User: The target is a bacterial DUF488 domain-containing protein: MTVRIVRLGSPRTEDEGTRIGTVRRPPRGVPKAEFASGNWYDVWYPNLAPSLETMKLGQAAASPEQWRAFEKQYKSEMSTPETSRTIELLATLSRQSNFSVGCYCEDEAHCHRSILRHLLEQAGADVHP

The starting antibody Fv, numbered sequentially along each chain (H: heavy, L: light, target residues unprefixed), is: VH: EVQLVQSGAEVKKPGESLKISCKGSGYTYDTTFIGWVRQMPGKGLEWMGIINSGNGYARYSPSFQGQVTISADKSISTAYLQWSSLKASDTAMYYCAREDNDFYGFDFWGQGTLVTVSS VL: DIVMTQSPDSLAVSLGERATINCKSSQSLANIYDGTDDLAWYQQKPGQPPKLLIYWAIYRFSGVPDRFSGSGSGTDFTLTISSLQAEDVAVYYCQQTLQIPDTFGQGTKVEIK

Folding the sequences together gives this model.
Amino acid sequence: MTVRIVRLGSPRTEDEGTRIGTVRRPPRGVPKAEFASGNWYDVWYPNLAPSLETMKLGQAAASPEQWRAFEKQYKSEMSTPETSRTIELLATLSRQSNFSVGCYCEDEAHCHRSILRHLLEQAGADVHP
Amino acid sequence: EVQLVQSGAEVKKPGESLKISCKGSGYTYDTTFIGWVRQMPGKGLEWMGIINSGNGYARYSPSFQGQVTISADKSISTAYLQWSSLKASDTAMYYCAREDNDFYGFDFWGQGTLVTVSS
Amino acid sequence: DIVMTQSPDSLAVSLGERATINCKSSQSLANIYDGTDDLAWYQQKPGQPPKLLIYWAIYRFSGVPDRFSGSGSGTDFTLTISSLQAEDVAVYYCQQTLQIPDTFGQGTKVEIK
């Protein structure tokens, strides 16, 4: 039983389970009835998405130092009681069921889902490679 | 460096068909949306429609629904705007632009394709 | 469709002076998911494609000079050029990005007085 870190919109794996969209907004121009069938997500959970200001840091990052500023701020936002308890809950559930979390951008290394992967690992999640 | 490169200017007669292209580079094509914008001579910008580059699903302004076809070939990172039968009133500059996934504005624009339709 | 109305249609401003462009939407542009206003501002110089200046009503796009600022919310928005420079002569457009079909304002031409 494992949690996968996925790109929203990508094809599903056979045993992926519930796909959780950790994004501020749904995919634009897609009817709500097509969110699941279009492989976007089954559940919308913006509480694990970066805040507006943190998104701006990530969008503007052009150097390793600028990216580290984004990482630091996202980790800070994921350290509140609400977010840290949700991450701990998901980490526990990952050892007993299959599900995924994701965001839109292609390159995981430059998206908050790469940081979310590490936070889940630190919380004891069974994270798919 | 994000780039959108459009096909060259076209001179056509009424009733002819036309397909113009917009090739993207410097980003991951299949996770973005490409929009088309018309600008008639001396006029403002008109949103024509948008296409999901990944699955080819297009949405149109009511003014352009049934008047043009927006399509994409993600294997070559290219979006298309197509007319089956041009009219003189289709004379305009046509821009493609990439929609940002988060704020939905057009962050990068093609250079434009001038289409002239005259007898 | 959301109608976007800009005012004025044209504006003449002395170099170094403040230029103010207004944009009004026929309905609120506040996104239901996060309350952020889905409004963008563009600059189009003669013979060039438009360039993005402002997104989410108030945020400056990368590389845009500090003299450009956006303000407003709901249905009433403003683009301000705090000290007009010669290279700022252009047509400026607002765009709502809340609902498909997106719509642009009719444009505001800014020129030097």

Expert: Every gain, loss or tie described here, like every structure, is computed rather than measured.

User: What happens with H:T32Y, H:F33W and H:Y104W?

Expert: This mutant comes out ahead in the prediction and becomes the reference. In CDR-H1, H:F33 only grazes R28, whereas H:W33 lies against R28 and V30. H:W104 in CDR-H3 still covers R25 and R28 but loses a backbone hydrogen bond to R28. Position H:32 makes no steady contact either way. Broad indole rings plausibly suit these arginines, though no mutation is isolated.

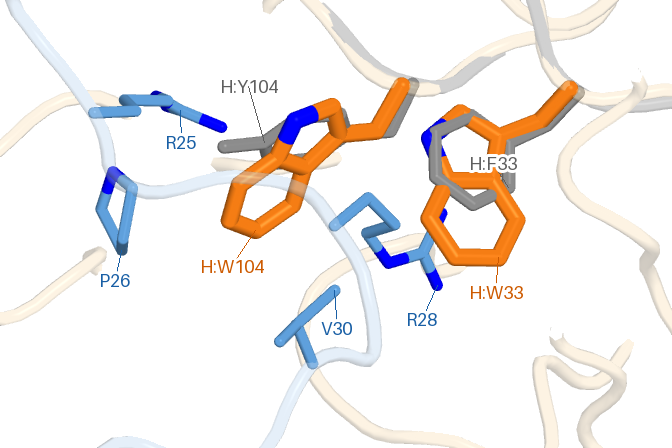
H:Y104W and H:F33W beside R25, P26, R28 and V30, with old side chains gray, new ones orange and target residues blue. These views use one predicted model apiece and draw its polar contacts as dashes; only those that persist from model to model count as bonds in the text.

User: What about L:Y33D, L:D34V, L:D38E and L:I100R?

Expert: They are predicted to be strongly deleterious. In the reference's CDR-L1, L:Y33 rests on P26 and W44, L:D34 forms salt bridges with R24 and R25, and L:D38 pairs with R25. L:I100 skims R28 and G29. The mutant cannot be placed reliably, so blaming disrupted aromatic and acidic contacts is an inference.

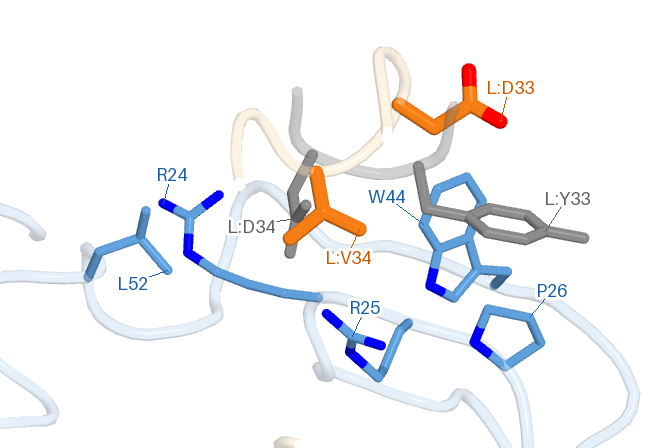
L:D34V and L:Y33D with R24, R25, P26, W44 and L52.

User: And L:D34N with L:D38W?

Expert: This is a far poorer predicted binder, again without a dependable pose. Both mutations remove a negative charge facing R25, suggesting that this basic patch needs acidic partners, although tryptophan's bulk could also interfere.

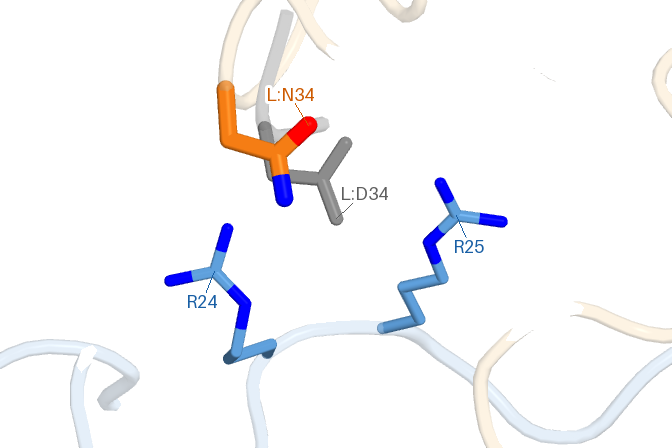
L:D34N near R24 and R25, with the mutant laid onto the reference pose.

User: How do H:D30Y and L:T97D fare?

Expert: They are predicted to be neutral, so the reference stays. H:D30 hardly reaches R7, while H:Y30 meets M55, Q59 and C105 in a shifted pose. Position L:97 keeps its backbone hydrogen bond to R28. L:D34 loses its hold on R24, which may offset the gains.

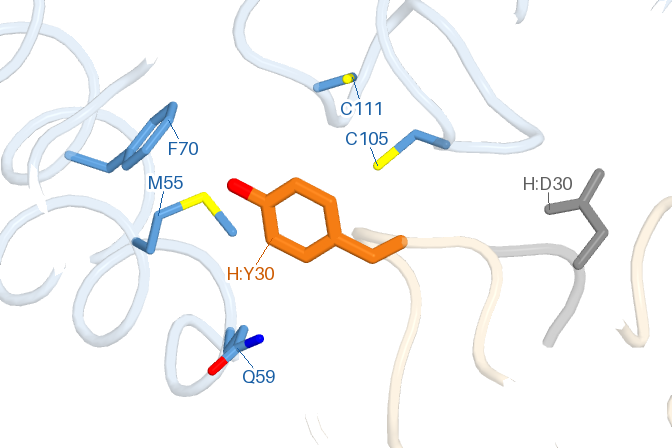
H:D30Y near M55, Q59 and C105, with the reference laid onto the mutant's pose.

User: What do H:E99R, L:Y33A and L:Y55H do?

Expert: The mutant falls far behind in the prediction. It gives up H:E99's salt bridge to R28, L:Y33's ring against P26 and W44, and the framework tyrosine that hydrogen-bonds to Q59. Its pose is uncertain, but repulsion between H:R99 and R28 is one plausible cause.

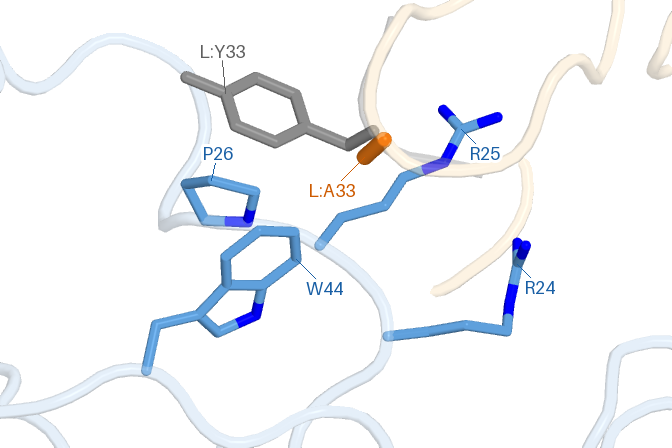
L:Y33A with R24, R25, P26 and W44.

User: How about H:N52L and L:T36A?

Expert: The pair is predicted to be beneficial and is carried forward. In CDR-H2, leucine turns a marginal contact with W40 into packing. L:A36 loses threonine's hydrogen bond to R25 but stays against L52. Nonpolar side chains seem to suit these hydrophobic partners, though H:T31 also gains contacts with R7 and G9.

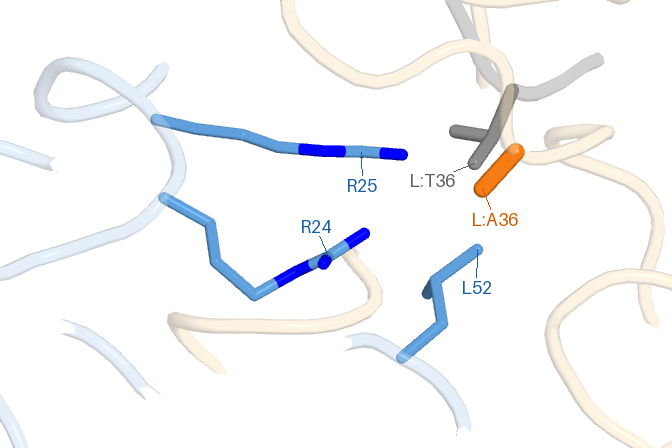
L:T36A with R24, R25 and L52.

User: And H:E99L, L:Y33I, L:A36L and L:Y55D?

Expert: The prediction is about level, and the reference is unchanged. H:L99 touches R28 without the salt bridge, L:I33 still meets P26 and W44, and L:L36 stays on L52, while L:D55 lets go of Q59. Hydrophobic replacements thus appear tolerable at H:99 and L:33, at least in this combination.

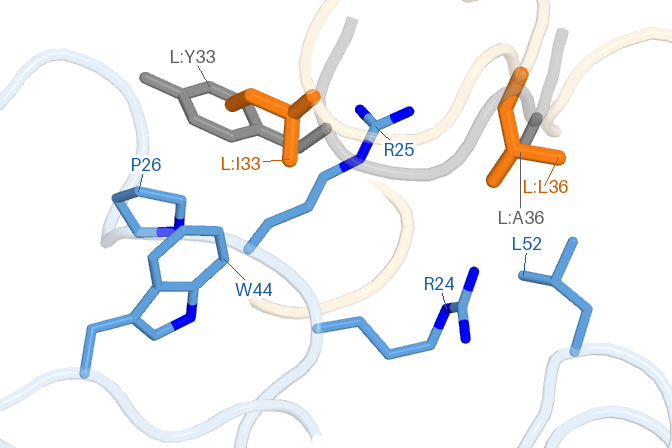
L:Y33I and L:A36L with R24, R25, P26, W44 and L52.

User: What comes of H:D102E with L:I58D?

Expert: This is a better predicted binder and the new reference. The longer H:E102 in CDR-H3 keeps its M55 contact and reaches R24 for a salt bridge. In CDR-L2, L:D58 pairs with K56, where isoleucine has no steady partner. Either added acid may help by complementing the target's positive charge.

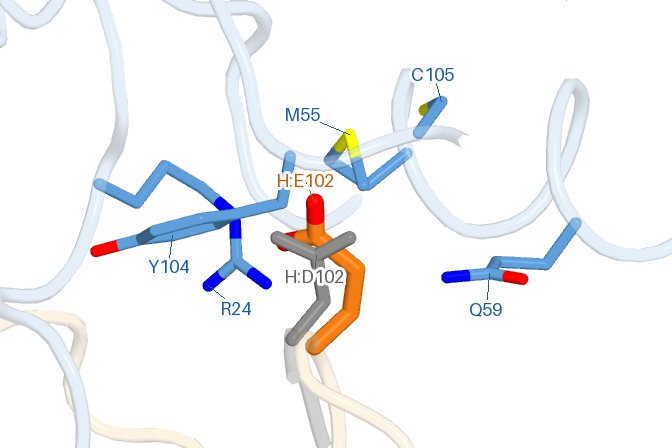
H:D102E with the target's R24, M55, Q59, Y104 and C105.

User: What about H:T28D and H:Y29M?

Expert: Their predicted effect is neutral, and they are not kept. H:D28 gains a salt bridge to R7 but loses threonine's side-chain hydrogen bond to E106, possibly an even trade. Neither residue at H:29 steadily touches the target.

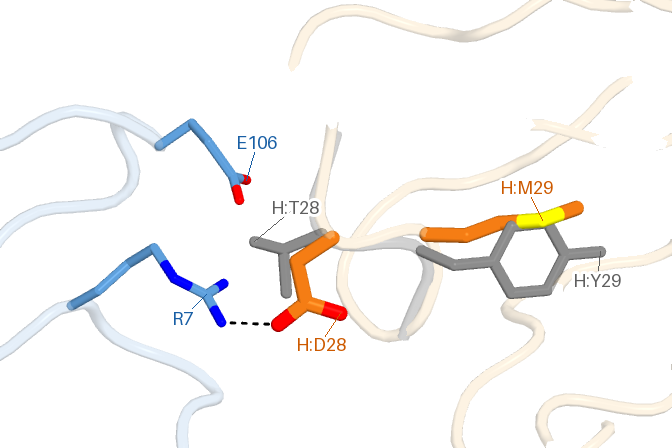
H:T28D and H:Y29M with R7 and E106.

User: How does L:Y55R with L:D102Q compare?

Expert: It comes out far behind in the prediction. L:R55 gains a hydrogen bond to Q59, but L:Q102 in CDR-L3 merely rests against R28, where aspartate forms a salt bridge. Losing that pairing, or adding positive charge against a basic surface, could explain the drop.

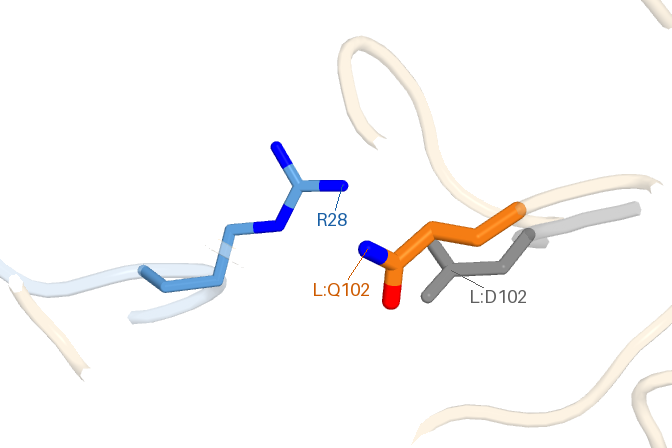
L:D102Q beside R28.

User: And H:T28D, H:Y57I, H:F106L and L:Y59S?

Expert: Together they are predicted to be beneficial, and all enter the reference. H:D28 again pairs with R7. H:I57 loosens the contact with P31, L:S59 largely withdraws from K56 and A60, and H:106 stays off the interface. The contacts do not readily explain the gain, especially as H:T28D is neutral alongside H:Y29M.

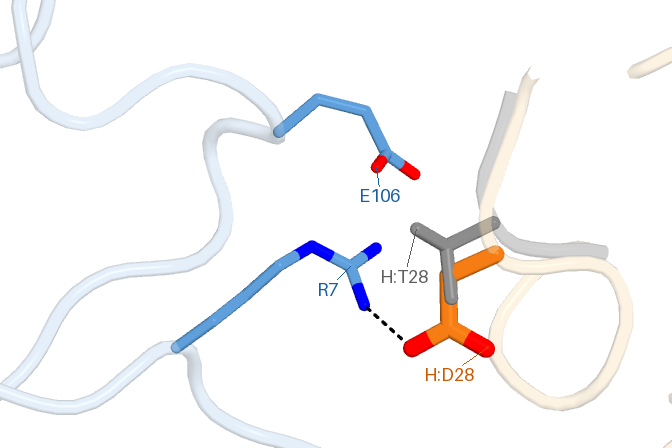
H:T28D with R7 and E106.

User: What happens with H:Y27L and L:N31F?

Expert: The result is a much poorer predicted binder. Position H:27 only brushes E106 either way. L:F31 keeps R25 and adds P26, but L:Y33 loses its packing against both, and L:D34 against R25. The new ring may crowd its neighbors out.

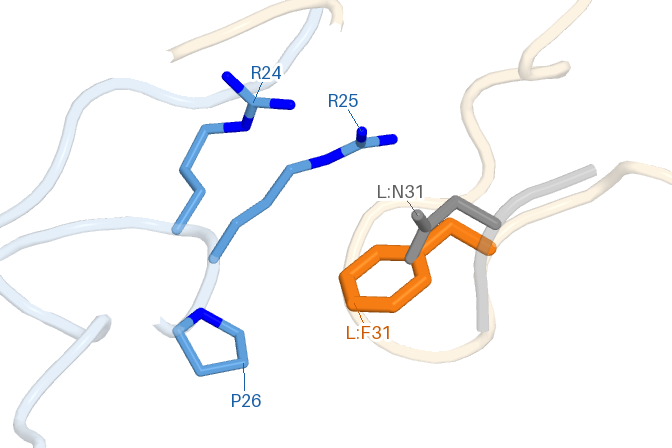
L:N31F with R24, R25 and P26.

User: And L:N31E with L:A36M?

Expert: These are predicted to be strongly deleterious. L:E31 touches R25 as asparagine does, gaining no salt bridge. L:M36 extends from L52 to K56, while L:W56 loses L52 and L:I100 loses R28. Methionine may displace the tryptophan, but leucine is tolerated at L:36 in an earlier mutant, so size alone is a weak explanation.

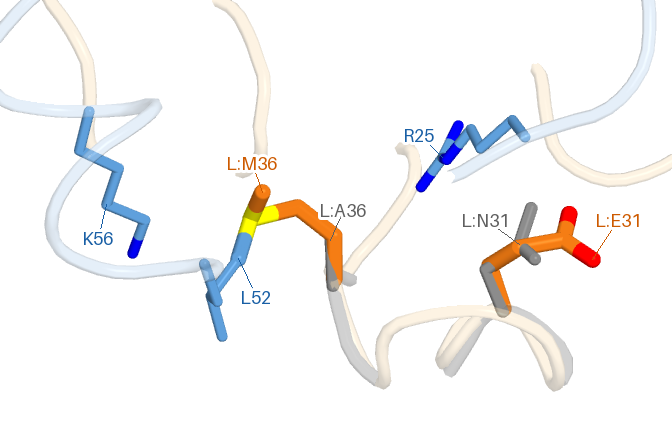
L:A36M and L:N31E with R25, L52 and K56.

User: What do L:T97Y and L:D102K do?

Expert: They put the mutant far behind in the prediction. L:Y97 loses the backbone hydrogen bond to R28, and L:K102 replaces a salt bridge with a positive charge beside that arginine. Together with the L:D102Q mutant, this suggests the aspartate matters, although neither changes it alone.

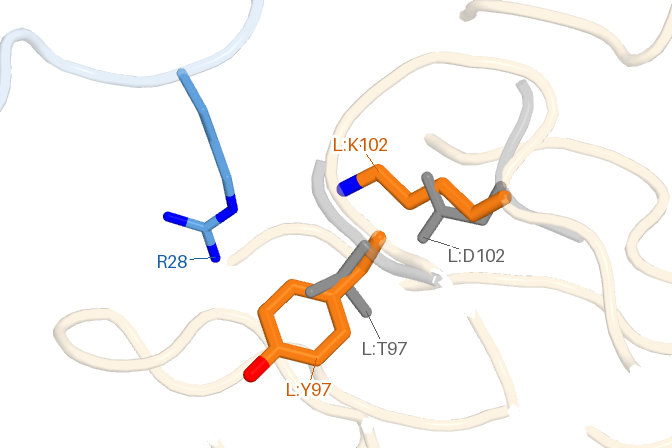
L:D102K and L:T97Y beside R28.

User: How about H:I34T and L:I32K?

Expert: This mutant comes out ahead in the prediction and takes over as the reference. Neither position, in CDR-H1 or CDR-L1, steadily contacts the target before or after. Elsewhere, H:N55 gains a hydrogen bond to W40 and H:I57 settles against V30, so the effect may be indirect.

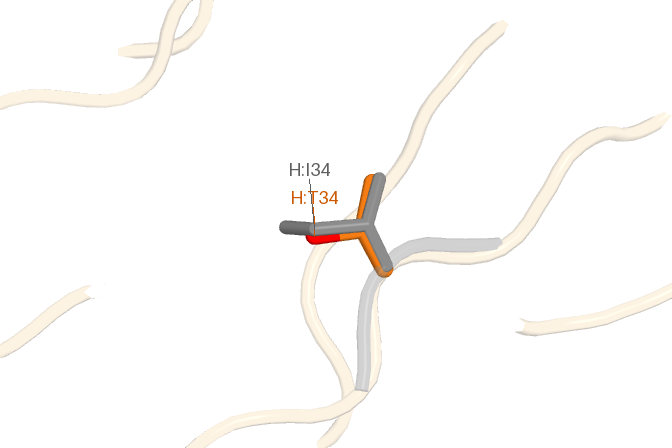
H:I34T, with no target residue close enough to draw.

User: And H:T31K with L:D58Y?

Expert: It is a far poorer predicted binder, so the reference stands. H:K31 stays against G9 and W40 and bonds to the G9 backbone, but loses threonine's hydrogen bond to R7. L:Y58 forfeits the K56 salt bridge, and H:L52 and H:N55 lose W40. Both mutations make the binder more positive, which probably suits this surface poorly.

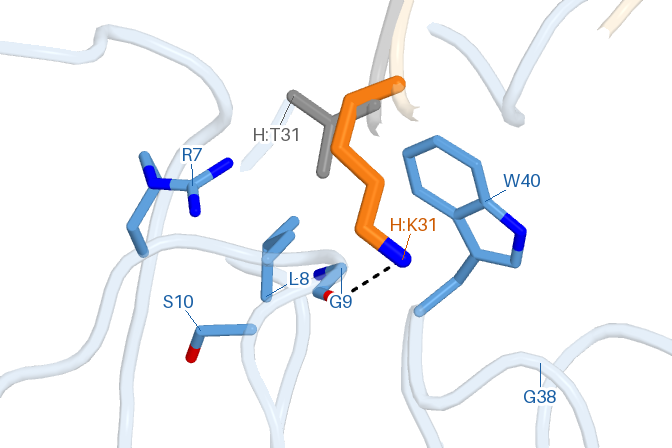
H:T31K with R7, G9, W40 and nearby target residues.

User: Which design is best overall, and what does this target want?

Expert: The best is the reference reached with H:I34T and L:I32K, a far better predicted binder than the start: VH: EVQLVQSGAEVKKPGESLKISCKGSGYDYDTYWTGWVRQMPGKGLEWMGIILSGNGIARYSPSFQGQVTISADKSISTAYLQWSSLKASDTAMYYCAREDNEFWGLDFWGQGTLVTVSS VL: DIVMTQSPDSLAVSLGERATINCKSSQSLANKYDGADDLAWYQQKPGQPPKLLIYWADSRFSGVPDRFSGSGSGTDFTLTISSLQAEDVAVYYCQQTLQIPDTFGQGTKVEIK

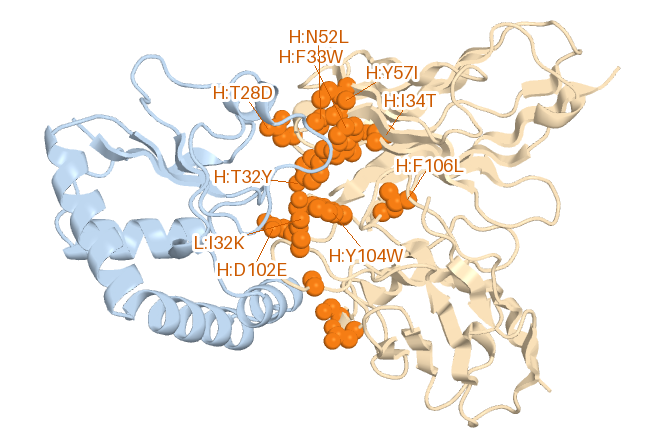
The whole final complex, with the target pale blue, the binder pale orange and side chains that differ from the start as orange spheres.

The predictions favor acids facing the target's basic residues: L:D34 and L:D38 at R25, L:D102 at R28, L:D58 at K56 and H:D28 at R7. H:E99 also pairs with R28, though leucine appears tolerable there. H:E102 ends up against M55 and the target's Y104, without its earlier salt bridge.

Around these charges, they favor aromatic or nonpolar packing: H:W33 and H:W104 on R28, tyrosine or perhaps isoleucine at L:33 on P26 and W44, H:L52 on W40, and L:A36 and L:W56 on L52. Small polar residues fit at H:31 and L:31.

Since the mutations come in groups, these individual preferences remain inferences. Overall, the predictions favor designs that avoid removing the light chain's interface acids, placing positive charge near R28 or R7, or crowding CDR-L1 against R25 and P26.